Editing a minibinder against a Nitrosotalea protein

The target was the Nitrosopumilus output domain-containing protein from Nitrosotalea.

Target sequence: MSTIDQDNKVAFMTYVELVLMRHGNINYNLIVSKLQAHYNCGILESLDHPEYLRDVLKEIHKNEYQSIIDEIRIESERLVDMDEFKDNFFKIMLM

Starting binder: SRDERDKRLVRRLREALAKGPPRPTLMEILAGLRKLSHAGKASPAVREDAIDLQIEVLHAIAAS

Backbone model:
């Protein structure tokens, strides 16, 4: 992965984190805890395994899940040179 | 104090952003702010300032 690709990946994940924090510190901390407990990974590492983040978010946010994914898409639209990565991420999150 | 130190760090990072730095510097600023926003010991005011500034940095990265 090139340095530019890595920088863009970190920027994308930061948009994800900021959206999740906006939906409540208690829920955000619970997401981090469940990722660690169930999958032994941090939230940034969950980019390599988006299905882990999907499972935890669906469990915690339930009926709000889709609106949170939509918000992440909207916030990350400013990040232009990652269409393939973003498409794959959102494909998995919608499964 | 930690809080005074953290506030000075946020101020310095905001000043660095205002200079219009190149992308590698933007990534360094972002990394510093992320650490502050995730730190369990950071005050609520510092954490919120760091989150707000991360949004500004992300906009600058997107425009770079």
């Amino acid at each position: 992965m090139s340095t530019i690709d890595q920088d863009n990946k970190v920027a994308f994940m930061t948009y994800v984190e900021l959206v999740l924090m906006r939906h409540g510190n208690i829920n955000y901390n619970l997401i981090v805890s469940k990722l660690q407990a169930h999958y032994n990974c941090g939230i940034l590492e969950s980019l390599d395994h988006p299905e882990y983040l999907r499972d935890v978010l669906k469990e915690i946010h339930k009926n709000e899940y889709q609106s949170i994914i939509d918000e992440i898409r909207i916030e990350s639209e400013r990040l232009v040179d990652m269409d393939e990565f973003k498409d794959n991420f959102f494909k998995i999150m919608l499964m | 104090s930690r809080d005074e130190r953290d506030k000075r760090l946020v101020r310095r990072l905001r000043e660095a952003l205002a200079k219009g730095p190149p992308r590698p510097t933007l990534m360094e600023i972002l990394a510093g702010l992320r650490k502050l926003s995730h730190a369990g010991k950071a005050s609520p005011a510092v954490r919120e300032d760091a989150i707000d500034l991360q949004i500004e940095v992300l906009h600058a990265i997107a425009a770079s």

All structures and binding outcomes here were predicted by computer, not measured.

The first design made the edit Q54Y in helix 3 of the starting binder, our initial template, where Gln54 lay against the target's Leu18. Following this edit, the binder was predicted to bind far less tightly. It could not be placed reliably on the target, perhaps because the site had no room for an aromatic ring.

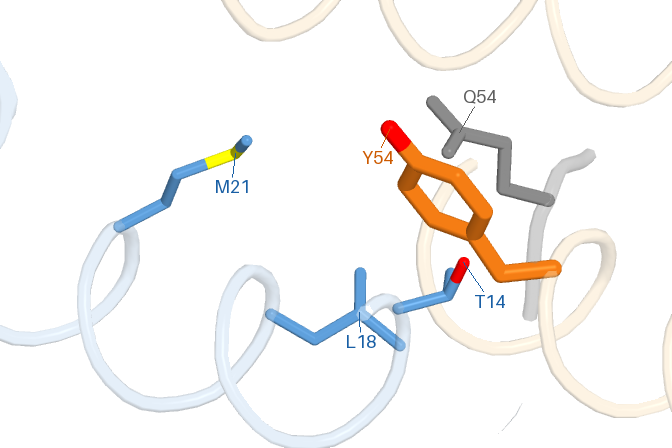
Q54Y, with the old side chain gray, the new one orange, and target residues Thr14, Leu18 and Met21 blue. Only one of the repeated predictions is pictured each time, with dashes for its possible hydrogen bonds; only those that persist from model to model count as bonds in the text.

S37E, in helix 2, replaced a serine that only grazed the target's Met21. It left the predicted hold looser than the template's. Glu37 settled against Met21, and binder Arg34 and Arg47 gained hydrogen bonds to target Thr14 and Asn25, respectively, but binder His38 lost its contact with target Tyr28. A larger, charged group may have been a poor neighbour for the nonpolar methionine.

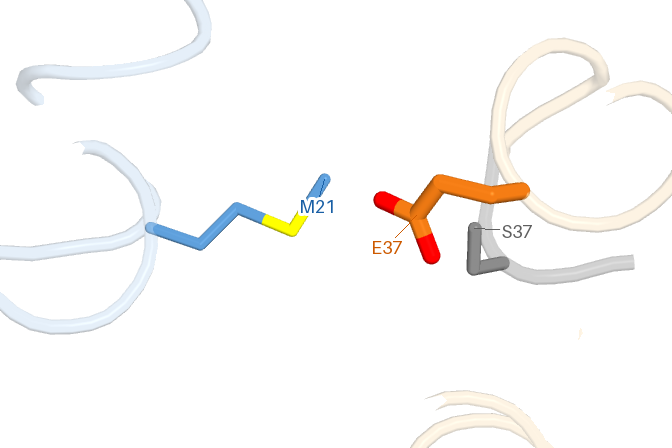
S37E beside the target's Met21.

The next design paired H38A with H59D. His38 had rested on the target's Tyr28, while His59 lay against the target's Arg78 and hydrogen-bonded to it. Predicted binding went up, and this design became the template. Asp59 formed a salt bridge with Arg78, and Ala38 merely brushed target Met21 and Tyr28. Binder Ser37 now sat against Met21, while binder Arg23 lost its hydrogen bond to target Asn8. The new charge pair was a plausible source of the gain, but neither edit was tested alone.

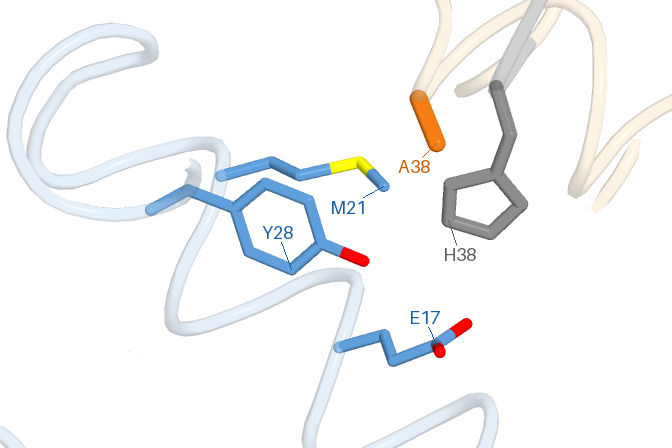
H38A with target residues Glu17, Met21 and Tyr28.

R34Q and I51V came together. Arg34 had lain along the target's Met13 and Thr14 and formed a salt bridge with its Glu17, and Ile51 had contacted its Leu18 and Met21. With these edits, the binder was expected to bind far less tightly than the template, and no dependable complex emerged. Glutamine lacks the charge for that bridge and valine offers less nonpolar surface, so either could have been responsible.

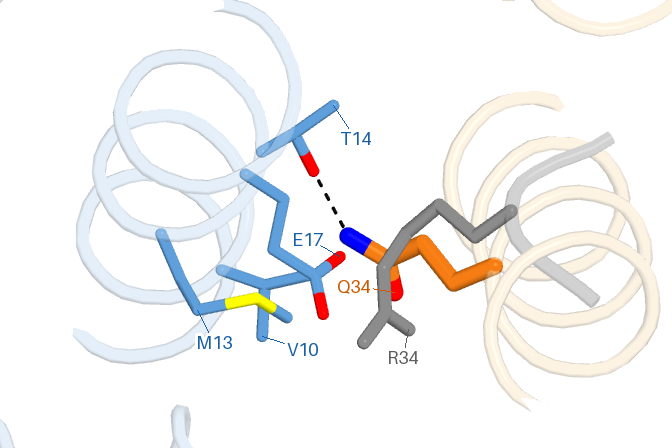
R34Q with target residues Val10, Met13, Thr14 and Glu17.

R23K and L30I both fell in helix 2, where Arg23 skimmed the target's Asp7 and Asn8 and Leu30 leaned on its Thr14. The pair left the modelled hold far looser, with no trustworthy placement of the binder. Lysine offers fewer hydrogen bonds than arginine, and isoleucine branches closer to the backbone than leucine; either difference might have mattered.

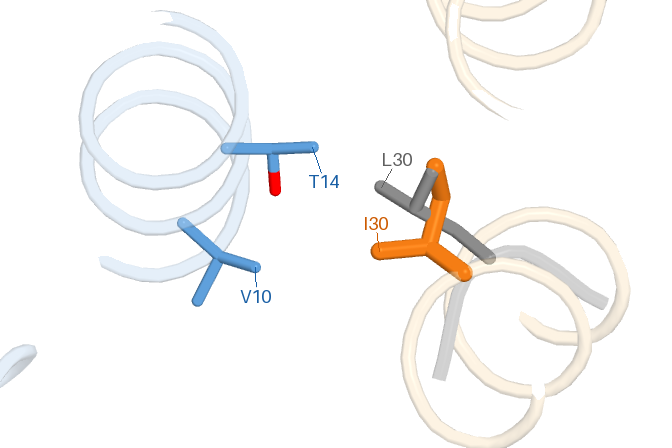
L30I with the target's Val10 and Thr14.

R47M changed a helix 3 arginine that lay against the target's Asn25. Computed binding dropped sharply. Met47 made only glancing contact with target Met21 and Asn25, and binder Ile51 came away from Met21, although binder Arg23 gained a salt bridge to target Asp7. A long side chain with a charged tip probably suited the polar surroundings of Asn25 better.

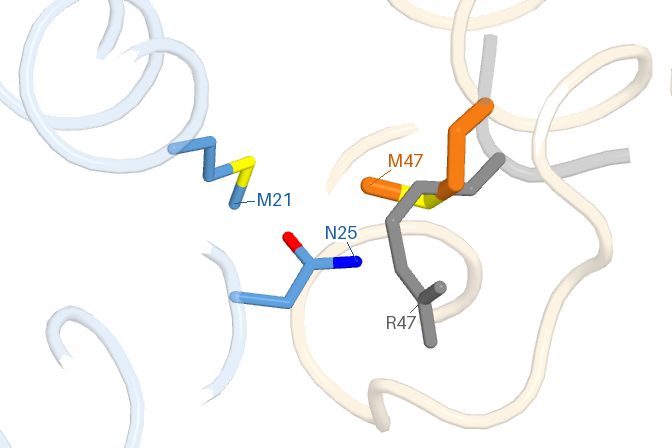
R47M with the target's Met21 and Asn25.

S37L revisited Ser37, which in this template rested on the target's Met21. After this edit, the binder was predicted to bind less tightly. Leu37 kept that contact, binder Arg47 hydrogen-bonded to the Met21 backbone, and binder Gln54 reached target Thr14, but binder Ile51 lost touch with Met21. Since glutamate had also fared worse, size seemed a likelier problem here than charge alone.

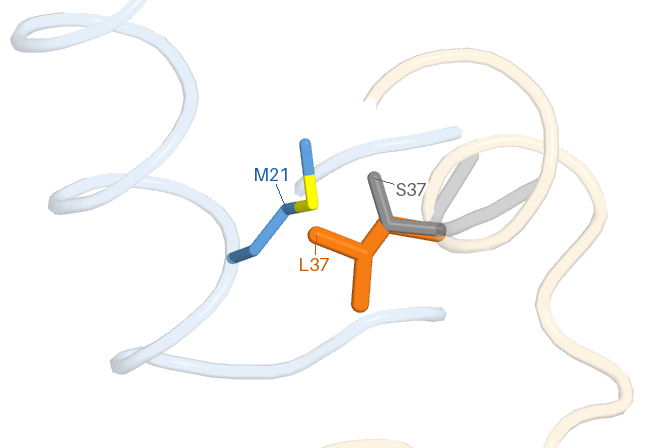
S37L beside the target's Met21.

R47Y put an aromatic ring in place of the arginine lying on the target's Asn25. It left the predicted grip far looser than the template's. Yet Tyr47 contacted target Met21 and Asn25 and hydrogen-bonded to the Met21 backbone, and binder Arg23 gained a salt bridge to target Asp7. These contacts did not explain the loss, though tyrosine, like methionine, removed a positive charge that may have mattered.

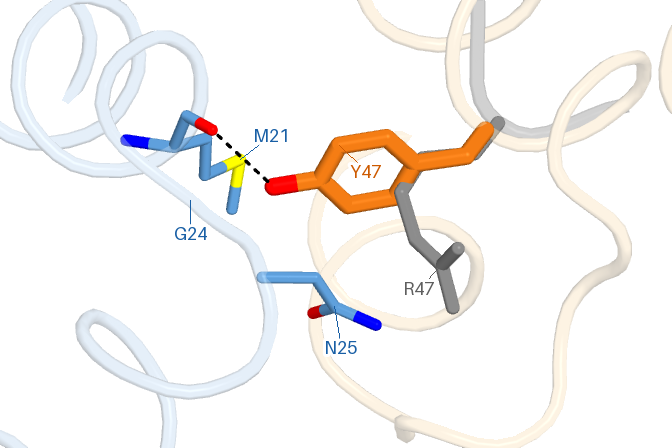
R47Y with target residues Met21, Gly24 and Asn25.

L58F altered a helix 3 leucine nestled among the target's Ala11, Thr14 and Tyr15. Predicted binding fell steeply, and the binder found no convincing position. Phenylalanine is also hydrophobic, so the likely difficulty was fitting its wider, rigid ring into that space.

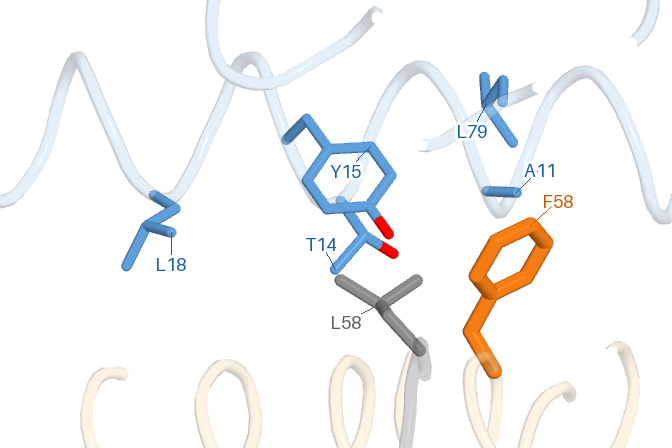
L58F with target residues Ala11, Thr14, Tyr15, Leu18 and Leu79.

Another design combined M27H with L58W. Met27, in helix 2, had covered the target's Asp7 and Val10, and Leu58 its Ala11, Thr14 and Tyr15. Following these edits, the binder was expected to bind far less tightly. It shifted on the target, with His27 hydrogen-bonding to Asp7 and Trp58 lying across Asp7, Val10, Ala11 and Thr14. Binder Arg47 and Ile55 gained contacts, but Arg34, Ser37 and Gln54 parted from target Thr14, Met21 and Leu18, respectively. The bulky tryptophan may have displaced the helices, though its effect could not be separated from the histidine's.

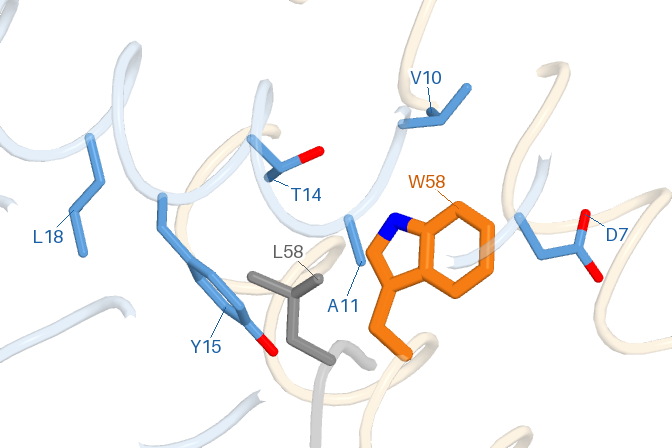
L58W with target residues Asp7, Val10, Ala11, Thr14, Tyr15 and Leu18.

M27E changed only the methionine over the target's Asp7 and Val10. It left the computed hold far looser, and the binder's position became uncertain. Glutamate would have brought a negative charge near Asp7 while offering Val10 less nonpolar surface, which probably accounted for the loss.

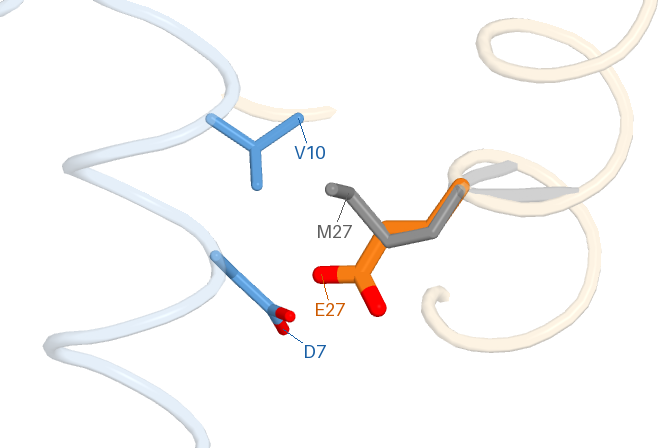
M27E laid onto the template's pose, with the target's Asp7 and Val10.

I55F replaced a helix 3 isoleucine that touched the target's Leu18. Predicted binding rose, and the design became the new template. Phe55 kept Leu18 and also reached target Tyr15, Arg22 and Glu75. The ring apparently filled available space, meeting an aromatic neighbour and perhaps the nonpolar stems of the charged side chains.

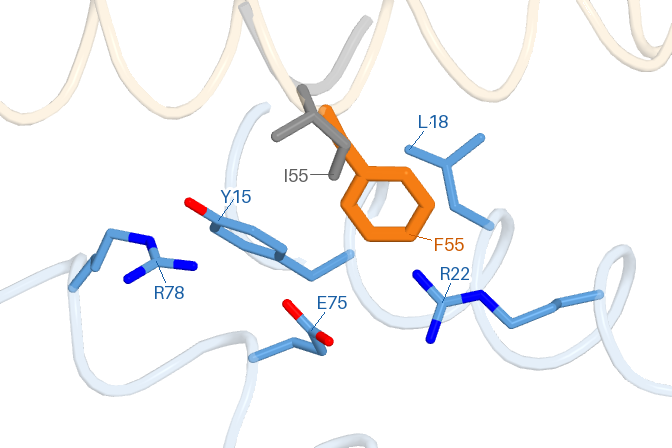
I55F with target residues Tyr15, Leu18, Arg22, Glu75 and Arg78.

R34E was then combined with F55I. Arg34 had touched the target's Thr14 and paired with its Glu17, while Phe55 spanned its Tyr15, Leu18, Arg22 and Glu75. With both edits, the binder was predicted to bind far less tightly, and no reliable arrangement was found. Restoring isoleucine presumably surrendered the previous gain, and Glu34 may have added repulsion from Glu17.

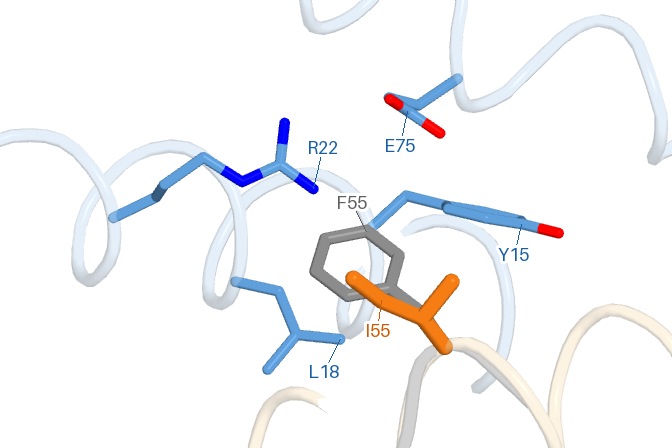
F55I laid onto the template's pose, with target residues Tyr15, Leu18, Arg22 and Glu75.

K35P changed a helix 2 lysine that had no lasting contact with the target. It left the predicted hold tighter, and was carried into the template. Pro35 made no consistent contact either. However, binder Arg23 now lay on target Asp7 and hydrogen-bonded to Asn8, and binder Arg34 traded target Thr14 for Leu44. Proline tends to bend or break helices, so it may have repositioned these arginines indirectly.

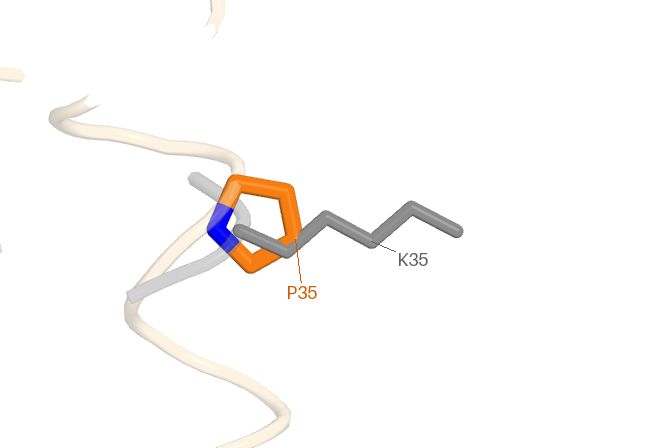
K35P, with no target residue near enough to be drawn.

Q54A shortened the glutamine resting on the target's Leu18. Modelled binding went down a long way. Ala54 still touched Leu18, so the contacts offered no explanation. Together with the tyrosine result, this suggested that glutamine's particular length or amide group mattered.

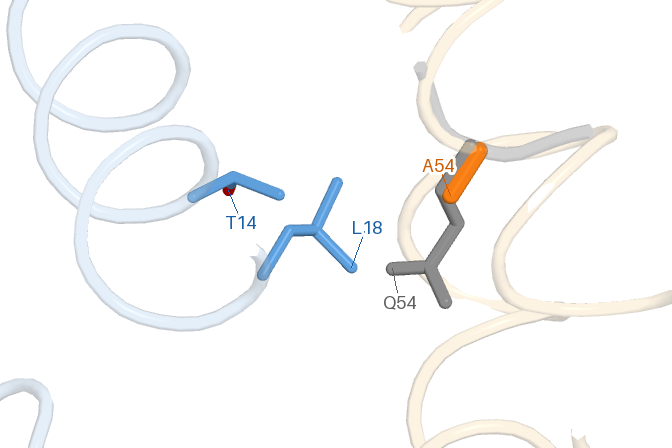
Q54A with the target's Thr14 and Leu18.

I51L and I61L were made together in helix 3, where Ile51 sat against the target's Leu18 and Met21 and Ile61 just reached its Ala11. Following these edits, the binder was expected to bind far less tightly than the template. Leu51 kept Met21 but lost Leu18, and Leu61 had no persistent contact. Binder Arg23 and Arg47 no longer lay against target Asp7 and Asn25, and binder Asp59 lost a hydrogen bond to target Tyr15. Altered branching at either position may have unsettled the fit along the interface.

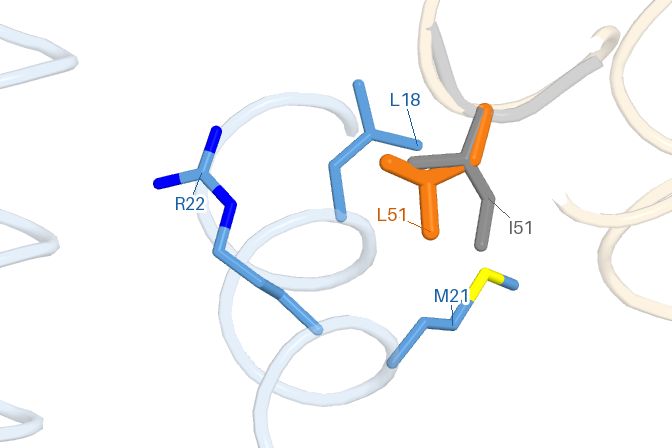
I51L with target residues Leu18, Met21 and Arg22.

The best design overall carried K35P, H38A, I55F and H59D. It had a confidently modelled interface and was predicted to bind far more tightly than the starting binder.

Final binder: SRDERDKRLVRRLREALAKGPPRPTLMEILAGLRPLSAAGKASPAVREDAIDLQFEVLDAIAAS

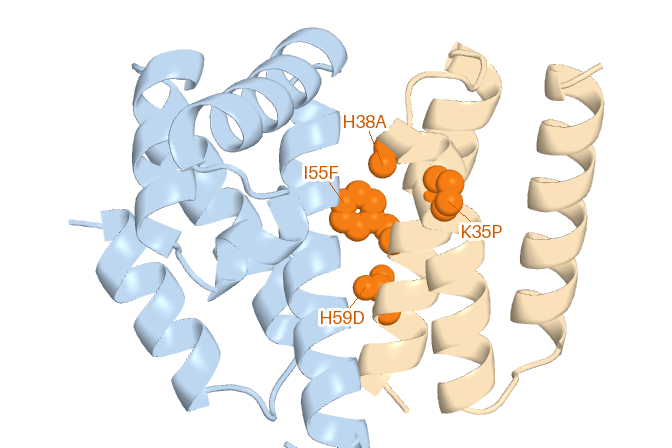
The final complex, with the target pale blue, the binder pale orange and the side chains changed from the start as orange spheres.

The predictions favored a closely fitted, largely nonpolar centre on binder helix 3: Ile51 against target Leu18 and Met21, Gln54 against Leu18, Leu58 among Ala11, Thr14 and Tyr15, and an aromatic ring at position 55 reaching Tyr15, Leu18, Arg22 and Glu75. On helix 2, they favored keeping Met27 over target Asp7 and Val10, Leu30 on Thr14 and a small serine at 37 beside Met21. Around these lay polar pairings, with binder Arg23, Arg34, Arg47 and Asp59 meeting target Asn8, Glu17, Asn25 and Arg78, respectively, while Pro35 seemed to help indirectly.

They disfavored aromatic rings at binder positions 47, 54 and 58, methionine at 47, alanine at 54, larger residues at 37 and an acid at 27. The preferences for arginine at 23 and 34, leucine at 30, alanine at 38, isoleucine at 51 and 61, and aspartate at 59 were less certain, because those positions were only ever edited in pairs.